# Reworking a nanobody against benzoate–CoA ligase

The starting design is a nanobody modelled against a bacterial benzoate–CoA ligase, or possibly one domain of it.

Target: MTGDRAVRDADNYYWFQGRNDDIIISSGYTIGPFEVEDALTHHQAVKEVAVVASPDEIRGTVVKAFIVLKDGFTASNELVRELQTFTKDRTAPYKYPRRIEFVATLPKTDSGKIRRVELRNQEFERKNK

Starting nanobody: QVQLQESGGGLVQPGGSLRLSCAASGSVSSIDMMGWYRQPPGKQREWVATILIKGGPQYADSVKGRFAISRDNAKNTVYLQMNDLKPEDTAVYYCNADDFGEDSWGQGTQVTVSS

Computed backbone of the complex, before any changes:
């Protein structure tokens, strides 16, 4: 009993303490954002993607994708649905990004690594306002 | 648009059983996942169980081994069999269907577990 609770507490500890901020827990499912990112990068419209947790009143958090589109593609609700279906088909029905935001650029470190913690923190600040 | 109708709630003694039903109607062809959530008195809505149209169920730890979710695809209906009910299971139970980021919810059915 204690071991099972400790493992769950450790997962929640990482999430609450930010030591493993990439893990998304949605309706009891643990979702690795890189699997979702990898799926989305296979779509012809996607130049860059970052996947983070987004606060949700009912589910706790949901999967959100920030997407930079390739030239020649235009943001639309139809494209959102297409990306969601594409991701669902390649992963699982609970892993698709419930929220998609198209952006011009993604924040990066000096070495070019996407700053996912910054995006998640901005998302939590926006949703809590 | 998907409409959900729950039924089967009621008053039951601890250790008892109830079976909830949720019938989906309307634009049901896009539903890949349905589930149950509950809102205990004075608390936030919490996840209980989910079932995939092409896959197995998932359960919250607090109900695992006592509750069973199932789906009748021909009837577009999801069931929640609740066994060995405890006072902490008292809540309004809501059915959910996932429709590409726009969840459909029923109006809820009250389950009360009290001696």
């Amino acid at each position: 009993m204690t071991g099972d609770r400790a493992v769950r507490d450790a997962d929640n500890y990482y999430w609450f303490q930010g030591r493993n901020d990439d893990i998304i827990i949605s309706s009891g499912y643990t979702i690795g954002p890189f699997e979702v990112e990898d799926a989305l990068t296979h779509h012809q419209a996607v130049k860059e993607v970052a996947v983070v947790a987004s606060p949700d009143e009912i589910r706790g958090t949901v999967v959100k994708a920030f997407i930079v589109l390739k030239d020649g593609f235009t943001a639309s609700n139809e494209l959102v649905r297409e990306l969601q279906t594409f991701t669902k088909d390649r992963t699982a029905p609970y892993k698709y990004p419930r929220r998609i935001e198209f952006v011009a650029t993604l924040p990066k470190t000096d070495s070019g690594k996407i700053r996912r913690v910054e995006l998640r923190n901005q998302e939590f600040e926006r949703k809590n306002k | 648009q998907v409409q959900l109708q729950e039924s089967g709630g009621g008053l039951v003694q601890p250790g008892g059983s109830l079976r909830l039903s949720c019938a989906a109607s309307g634009s049901v062809s896009s539903i890949d996942m349905m589930g149950w959530y509950r809102q205990p008195p004075g608390k936030q809505r919490e996840w209980v169980a989910t079932i995939l149209i092409k896959g197995g169920p998932q359960y919250a730890d607090s109900v695992k081994g006592r509750f069973a979710i199932s789906r009748d695809n021909a009837k577009n209906t999801v069931y929640l069999q609740m066994n060995d009910l405890k006072p902490e299971d008292t809540a309004v139970y809501y059915c959910n269907a996932d429709d590409f980021g726009e969840d459909s919810w029923g109006q809820g059915t009250q389950v009360t577990v009290s001696s």

Numbering runs sequentially along each chain, not by an antibody scheme. The nanobody's CDR3 reaches the target's helix around R81–K88 and its charged R59 and R98. CDR1 and CDR2 rest against the target's P93, Y94 and Y29, while framework residues meet its S27, G28 and I58.

All structures here are computed, and every binding change reflects how a structure prediction model rates the interface, not a measurement. Each step modifies the parent, the best design so far.

## Step 1: L to V at position 52, N to D at 96, D to Y at 98

Q: L52 in CDR2 rests on the target's P93. In CDR3, N96 hydrogen-bonds to the target's R59, and D98 hydrogen-bonds to its Y96 and forms a salt bridge with its R98. What happens when all three change?

A: Predicted affinity is lower, and the starting design remains the parent. No reliable pose emerges. Losing the charge at 98 may matter, but the changes cannot be separated.

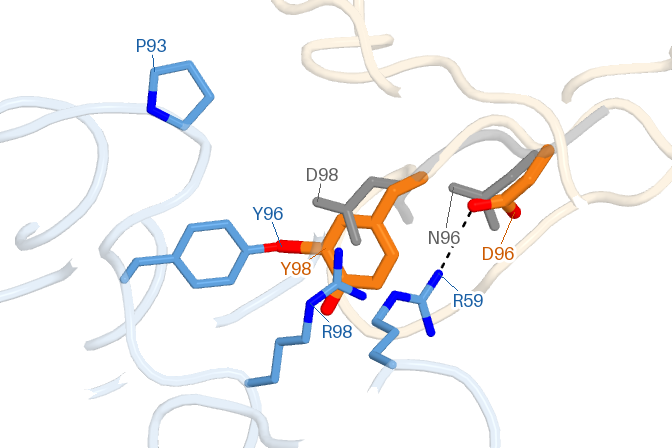
D to Y at 98 and N to D at 96, with old side chains gray, new ones orange and the target's R59, P93, Y96 and R98 blue. Only one of the repeated predictions is pictured each time, with dashes for its possible hydrogen bonds; the description keeps to bonds found in a majority of the models.

## Step 2: T to Y at position 50, D to F at 98, G to S at 101

Q: T50 in CDR2 lies against the target's Y29, while D98 and the backbone of G101 hydrogen-bond to its Y96. How do larger residues fare?

A: Predicted affinity is much lower, so the parent stays. The model cannot place this variant confidently. Crowding and a lost salt bridge are both plausible causes.

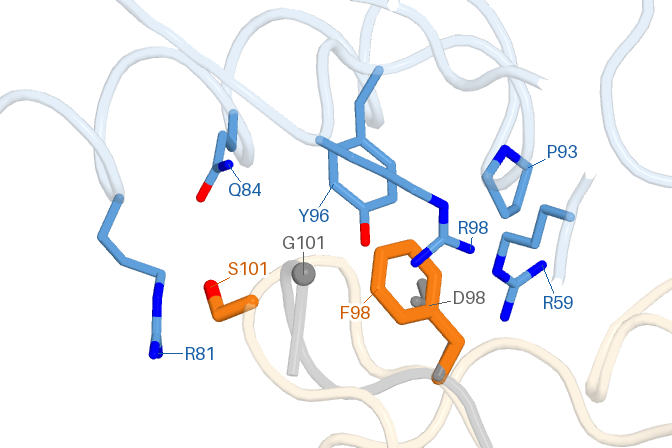
D to F at 98 and G to S at 101, overlaid on the parent's pose near the target's Y96 and R98.

## Step 3: D to Q at position 98, F to L at 100, D to E at 103

Q: D98 pairs with the target's R98, and D103 with its R59 and R98. F100 leans on the target helix at R81, T85 and K88. What do these CDR3 changes do?

A: They lower predicted affinity and are dropped. The pose is uncertain, though neutral glutamine could not keep a salt bridge.

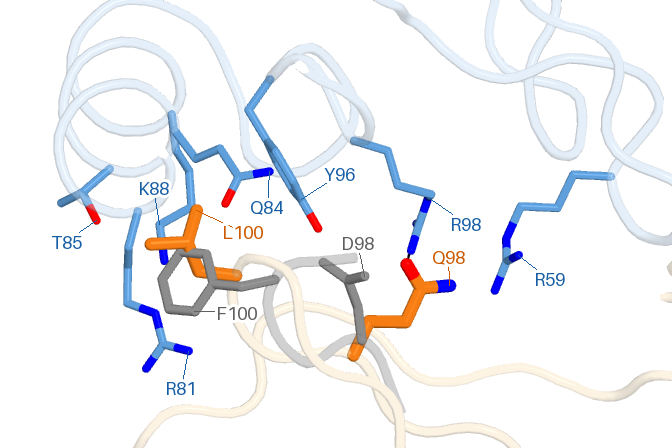
F to L at 100 and D to Q at 98, beside the target's R81, T85, K88 and R98.

## Step 4: L to P at position 52, Q to H at 58, D to E at 103

Q: In CDR2, L52 touches the target's P93 and Q58 its Y29. D103 bridges the target's R59 and R98. What follows?

A: Predicted affinity falls far below the parent's, and no dependable pose remains. Proline might distort CDR2, but it is not tested alone.

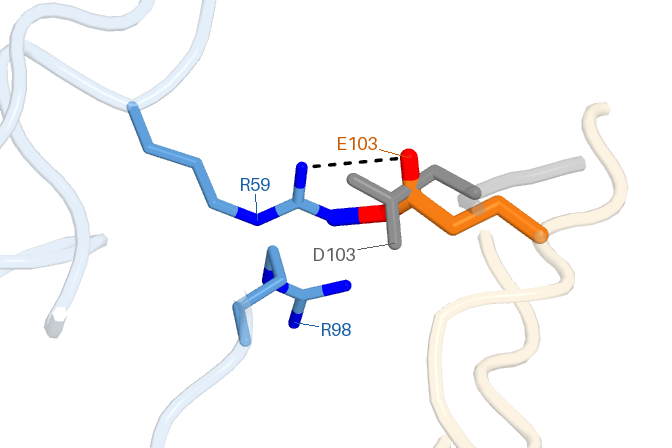
D to E at 103, with the target's R59 and R98.

## Step 5: Q to L at position 58, F to E at 100, D to Y at 103

Q: Q58 meets the target's Y29, F100 its helix and D103 its R59 and R98. How does this rearrangement of charge fare?

A: The parent stays, as predicted affinity is much lower. With the placement unresolved, one can only suspect the loss of a hydrophobic contact and an arginine partner together.

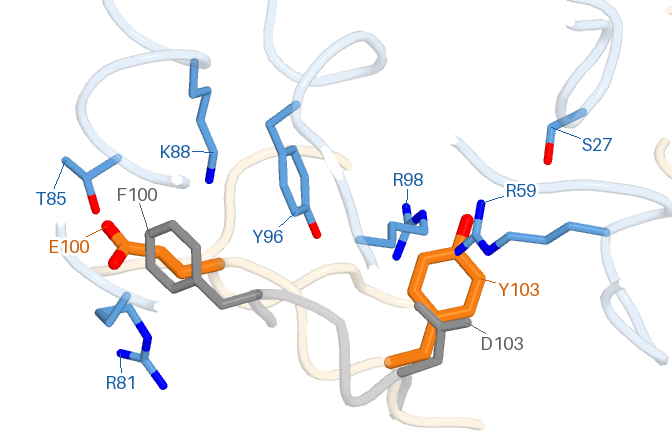
D to Y at 103 and F to E at 100, overlaid on the parent's pose near the target's R59, K88 and R98.

## Step 6: M to L at position 33, D to N at 98, F to Y at 100

Q: M33 in CDR1 contacts the target's Y94, D98 its Y96 and R98, and F100 its helix. What do close chemical relatives do?

A: Predicted affinity is much lower, and the changes are discarded. No convincing pose appears. Asparagine keeps aspartate's shape without its charge, which may contribute.

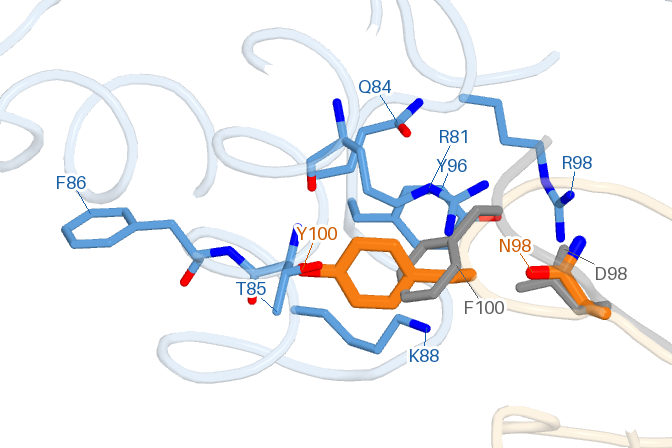
F to Y at 100 and D to N at 98, overlaid on the parent's pose near the target's T85, K88, Y96 and R98.

## Step 7: L to F at position 52, Q to Y at 58, D to L at 98

Q: L52 sits on the target's P93, Q58 on its Y29, and D98 against its Y96 and R98. What does a more hydrophobic face achieve?

A: Much lower predicted affinity, leaving the parent in place. The pose is unsettled, and the added hydrophobic surface may be a poor trade for polar bonds.

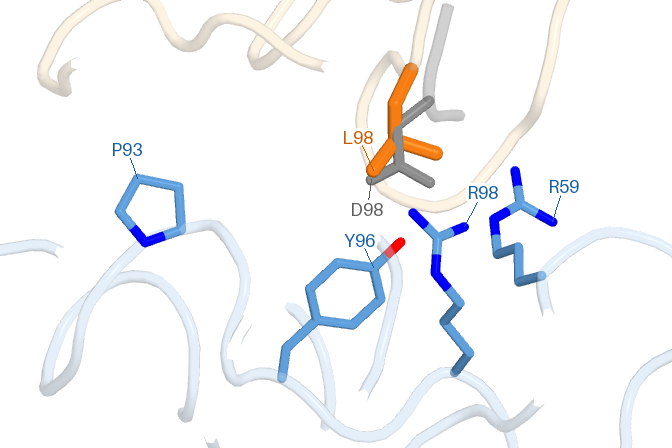
D to L at 98, near the target's Y96 and R98.

## Step 8: T to Y at position 50, L to D at 52, D to S at 103

Q: T50 contacts the target's Y29, L52 its P93, and D103 its R59 and R98. How does this combination compare?

A: Its predicted affinity is far lower, so it is set aside. It has no trustworthy pose. Tyrosine at 50 also appears in step 2, but never alone.

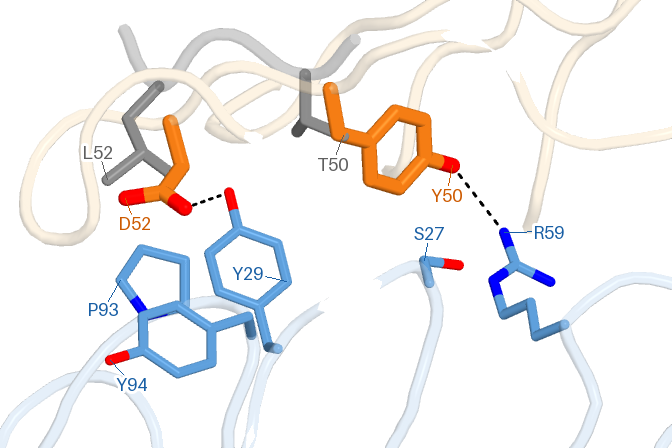
T to Y at 50 and L to D at 52, near the target's Y29, P93 and Y94.

## Step 9: Q to K at position 58, G to F at 101, D to E at 103

Q: Q58 touches the target's Y29, G101's backbone bonds to its Y96, and D103 pairs with its R59 and R98. What is the result?

A: Predicted affinity is about the same, and the parent is kept. The nanobody sits differently: F101 rests on the target's K88 and P93, K58 grazes its I58 and G60, and E103 has no consistent partner. The new packing may offset the lost salt bridges.

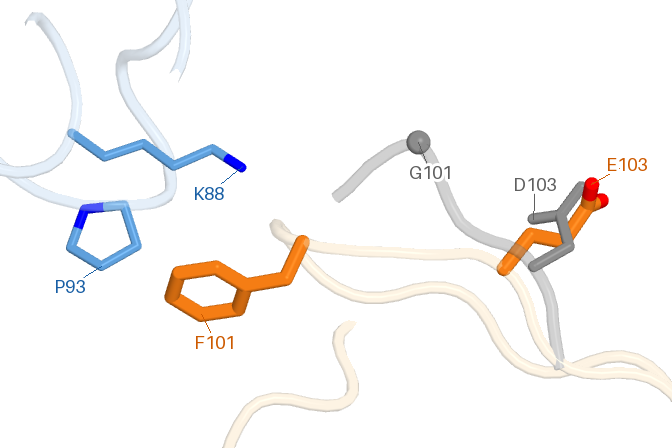
G to F at 101 and D to E at 103, with the parent overlaid on the new pose and the target's K88 and P93 drawn.

## Step 10: D to W at position 103

Q: D103 forms salt bridges with the target's R59 and R98. What does an aromatic ring do there?

A: Predicted affinity is lower, so aspartate stays. The pose becomes doubtful. This single change suggests that bulky, neutral tryptophan suits the arginine pair less well than a small acid.

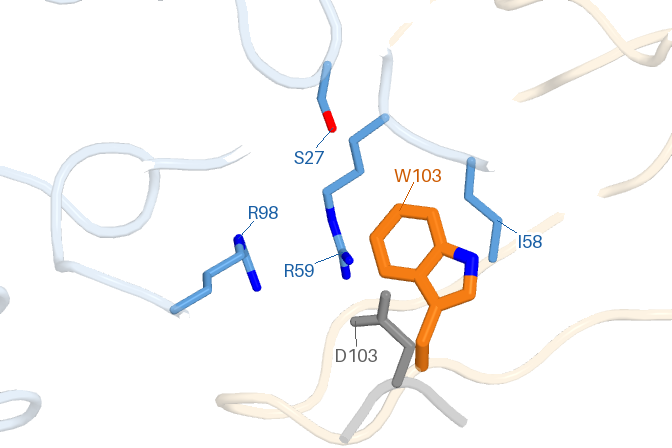
D to W at 103, near the target's S27, I58, R59 and R98.

## Step 11: D to A at position 32, T to V at 50, D to A at 98

Q: D32 in CDR1 pairs with the target's K88 and touches its P93. T50 meets the target's Y29, and D98 its Y96 and R98. How do nonpolar replacements fare?

A: Predicted affinity is much lower, and the starting design is still the parent. The model finds no firm placement, possibly because two acids facing a basic surface are gone.

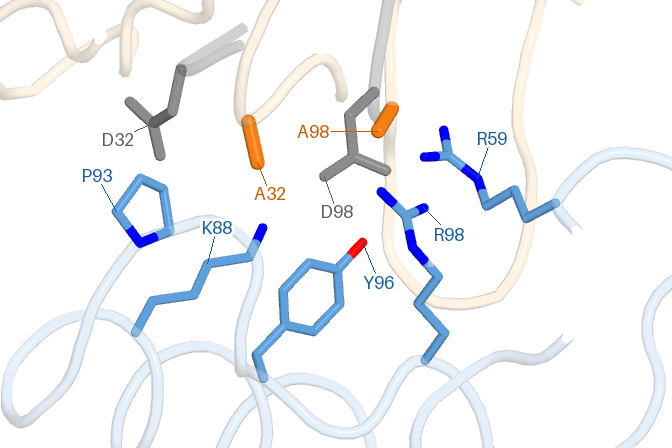
D to A at both 98 and 32, near the target's K88, P93, Y96 and R98.

## Step 12: F to I at position 100

Q: F100 lies against the target's R81, T85 and K88. What does a branched aliphatic side chain do there?

A: Predicted affinity is higher, and this variant becomes the parent. I100 keeps those contacts and also reaches the target's Q84 and Y96. Its compact shape probably settles better between the helix and that tyrosine.

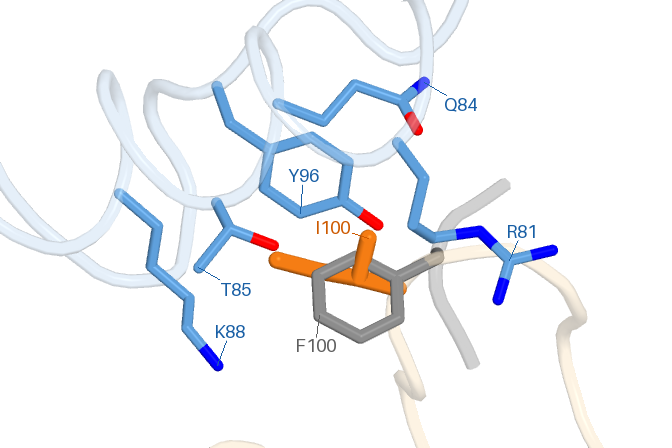
F to I at 100, among the target's R81, Q84, T85, K88 and Y96.

## Step 13: D to E at position 98

Q: D98 packs against and hydrogen-bonds to the target's Y96, and pairs with its R98. What does a longer acid do?

A: Predicted affinity is essentially unchanged, so the parent stays. E98 bridges the target's R59 and R98 but gives up its Y96, apparently an even trade.

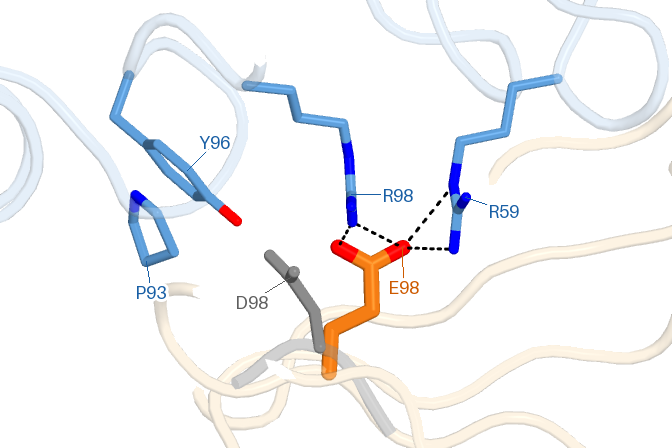
D to E at 98, with the target's R59, P93, Y96 and R98.

## Step 14: I to F at position 51

Q: I51 in CDR2 only brushes the target's Y29. How does a ring compare?

A: Predicted affinity is lower, and the change is not kept. F51 makes no lasting contact with the target. So faint a lost contact does not readily explain the drop.

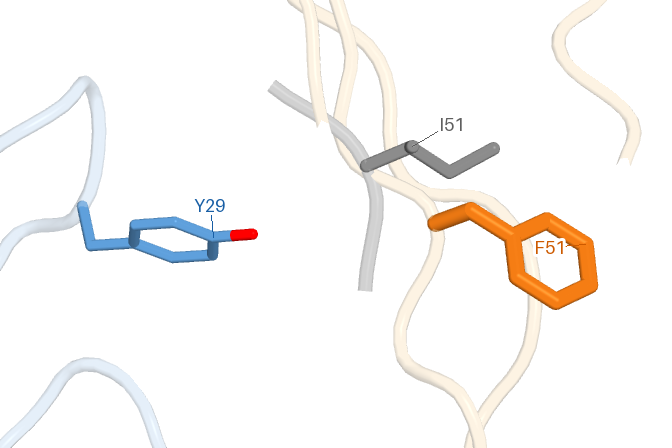
I to F at 51, beside the target's Y29.

## Step 15: L to S at position 52

Q: In the current parent, L52 rests on the target's Y29. What happens with a small polar residue?

A: Predicted affinity holds about level, and the parent is retained. The backbone of S52 hydrogen-bonds to the target's Y29. The nanobody's T50 gains contact with the target's S27, and its K54 with A92 and P93, while its R45 leaves the target's I58. Gains and losses seem to cancel.

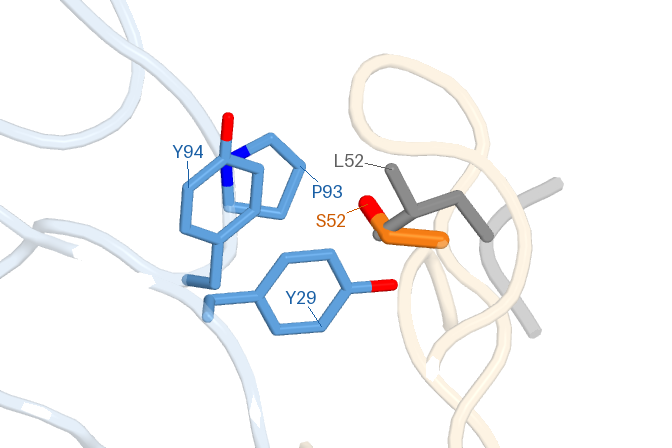
L to S at 52, near the target's Y29, P93 and Y94.

## Step 16: I to F at position 51, L to S at 52, G to P at 101

Q: I51 brushes the target's Y29 and L52 rests on it. G101 now only grazes the target's R81 and Q84. What do these changes do together?

A: Predicted affinity is much higher, and all three are carried forward. S52 packs against the target's Y29, and the backbones of S52 and G56 hydrogen-bond to it. The nanobody's K54 bonds to the target's T91 backbone and touches its A92. P101 rests on the target's R81, although I100 loses its contact with K88. F51 still only skims the target's Y29.

Proline may stiffen CDR3 while CDR2 settles closer. Neither CDR2 change helps alone and proline is never tested alone, so the credit belongs to the combination.

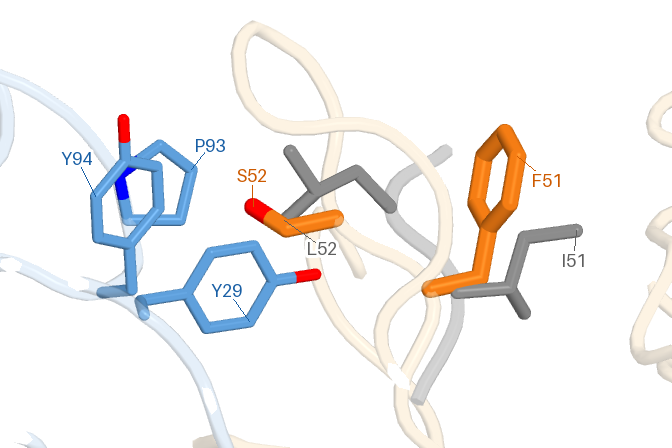
L to S at 52 and I to F at 51, near the target's Y29, P93 and Y94.

## The resulting design

The best design comes from step 16 and carries F51, S52, I100 and P101. Its modelled interface is confident, and its predicted affinity is much higher than the starting design's.

Final nanobody: QVQLQESGGGLVQPGGSLRLSCAASGSVSSIDMMGWYRQPPGKQREWVATFSIKGGPQYADSVKGRFAISRDNAKNTVYLQMNDLKPEDTAVYYCNADDIPEDSWGQGTQVTVSS

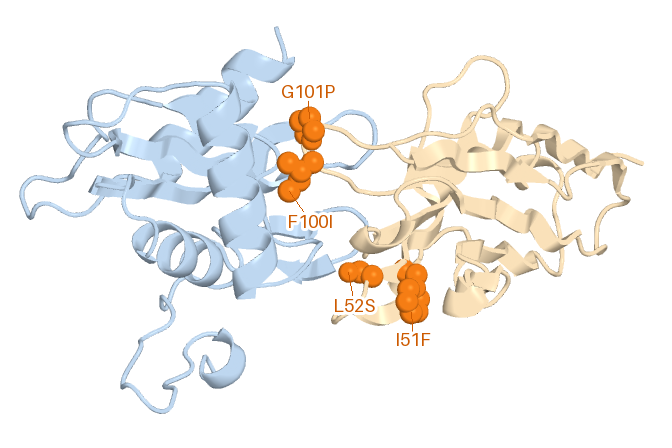
The final complex, with the target pale blue, the nanobody pale orange and side chains that differ from the start as orange spheres.

## What this target wants

The predictions favor acids at nanobody positions 32, 98 and 103, facing the target's K88, R98 and R59. Glutamate is tolerated at 98. Every variant that removes an acid from these positions has lower predicted affinity, though only tryptophan at 103 tests this alone.

Against the target's helix and Y96, the predictions prefer isoleucine to phenylalanine at nanobody position 100. Around the target's Y29, they favor close packing and backbone hydrogen bonds from CDR2, seen with serine at 52 alongside F51 and P101. The nanobody's M33, Y37, W47 and W105 complete the interface with mostly hydrophobic contacts, largely untested here.

The modelled results argue against trading the acids for neutral side chains, and against introducing phenylalanine at 51 by itself.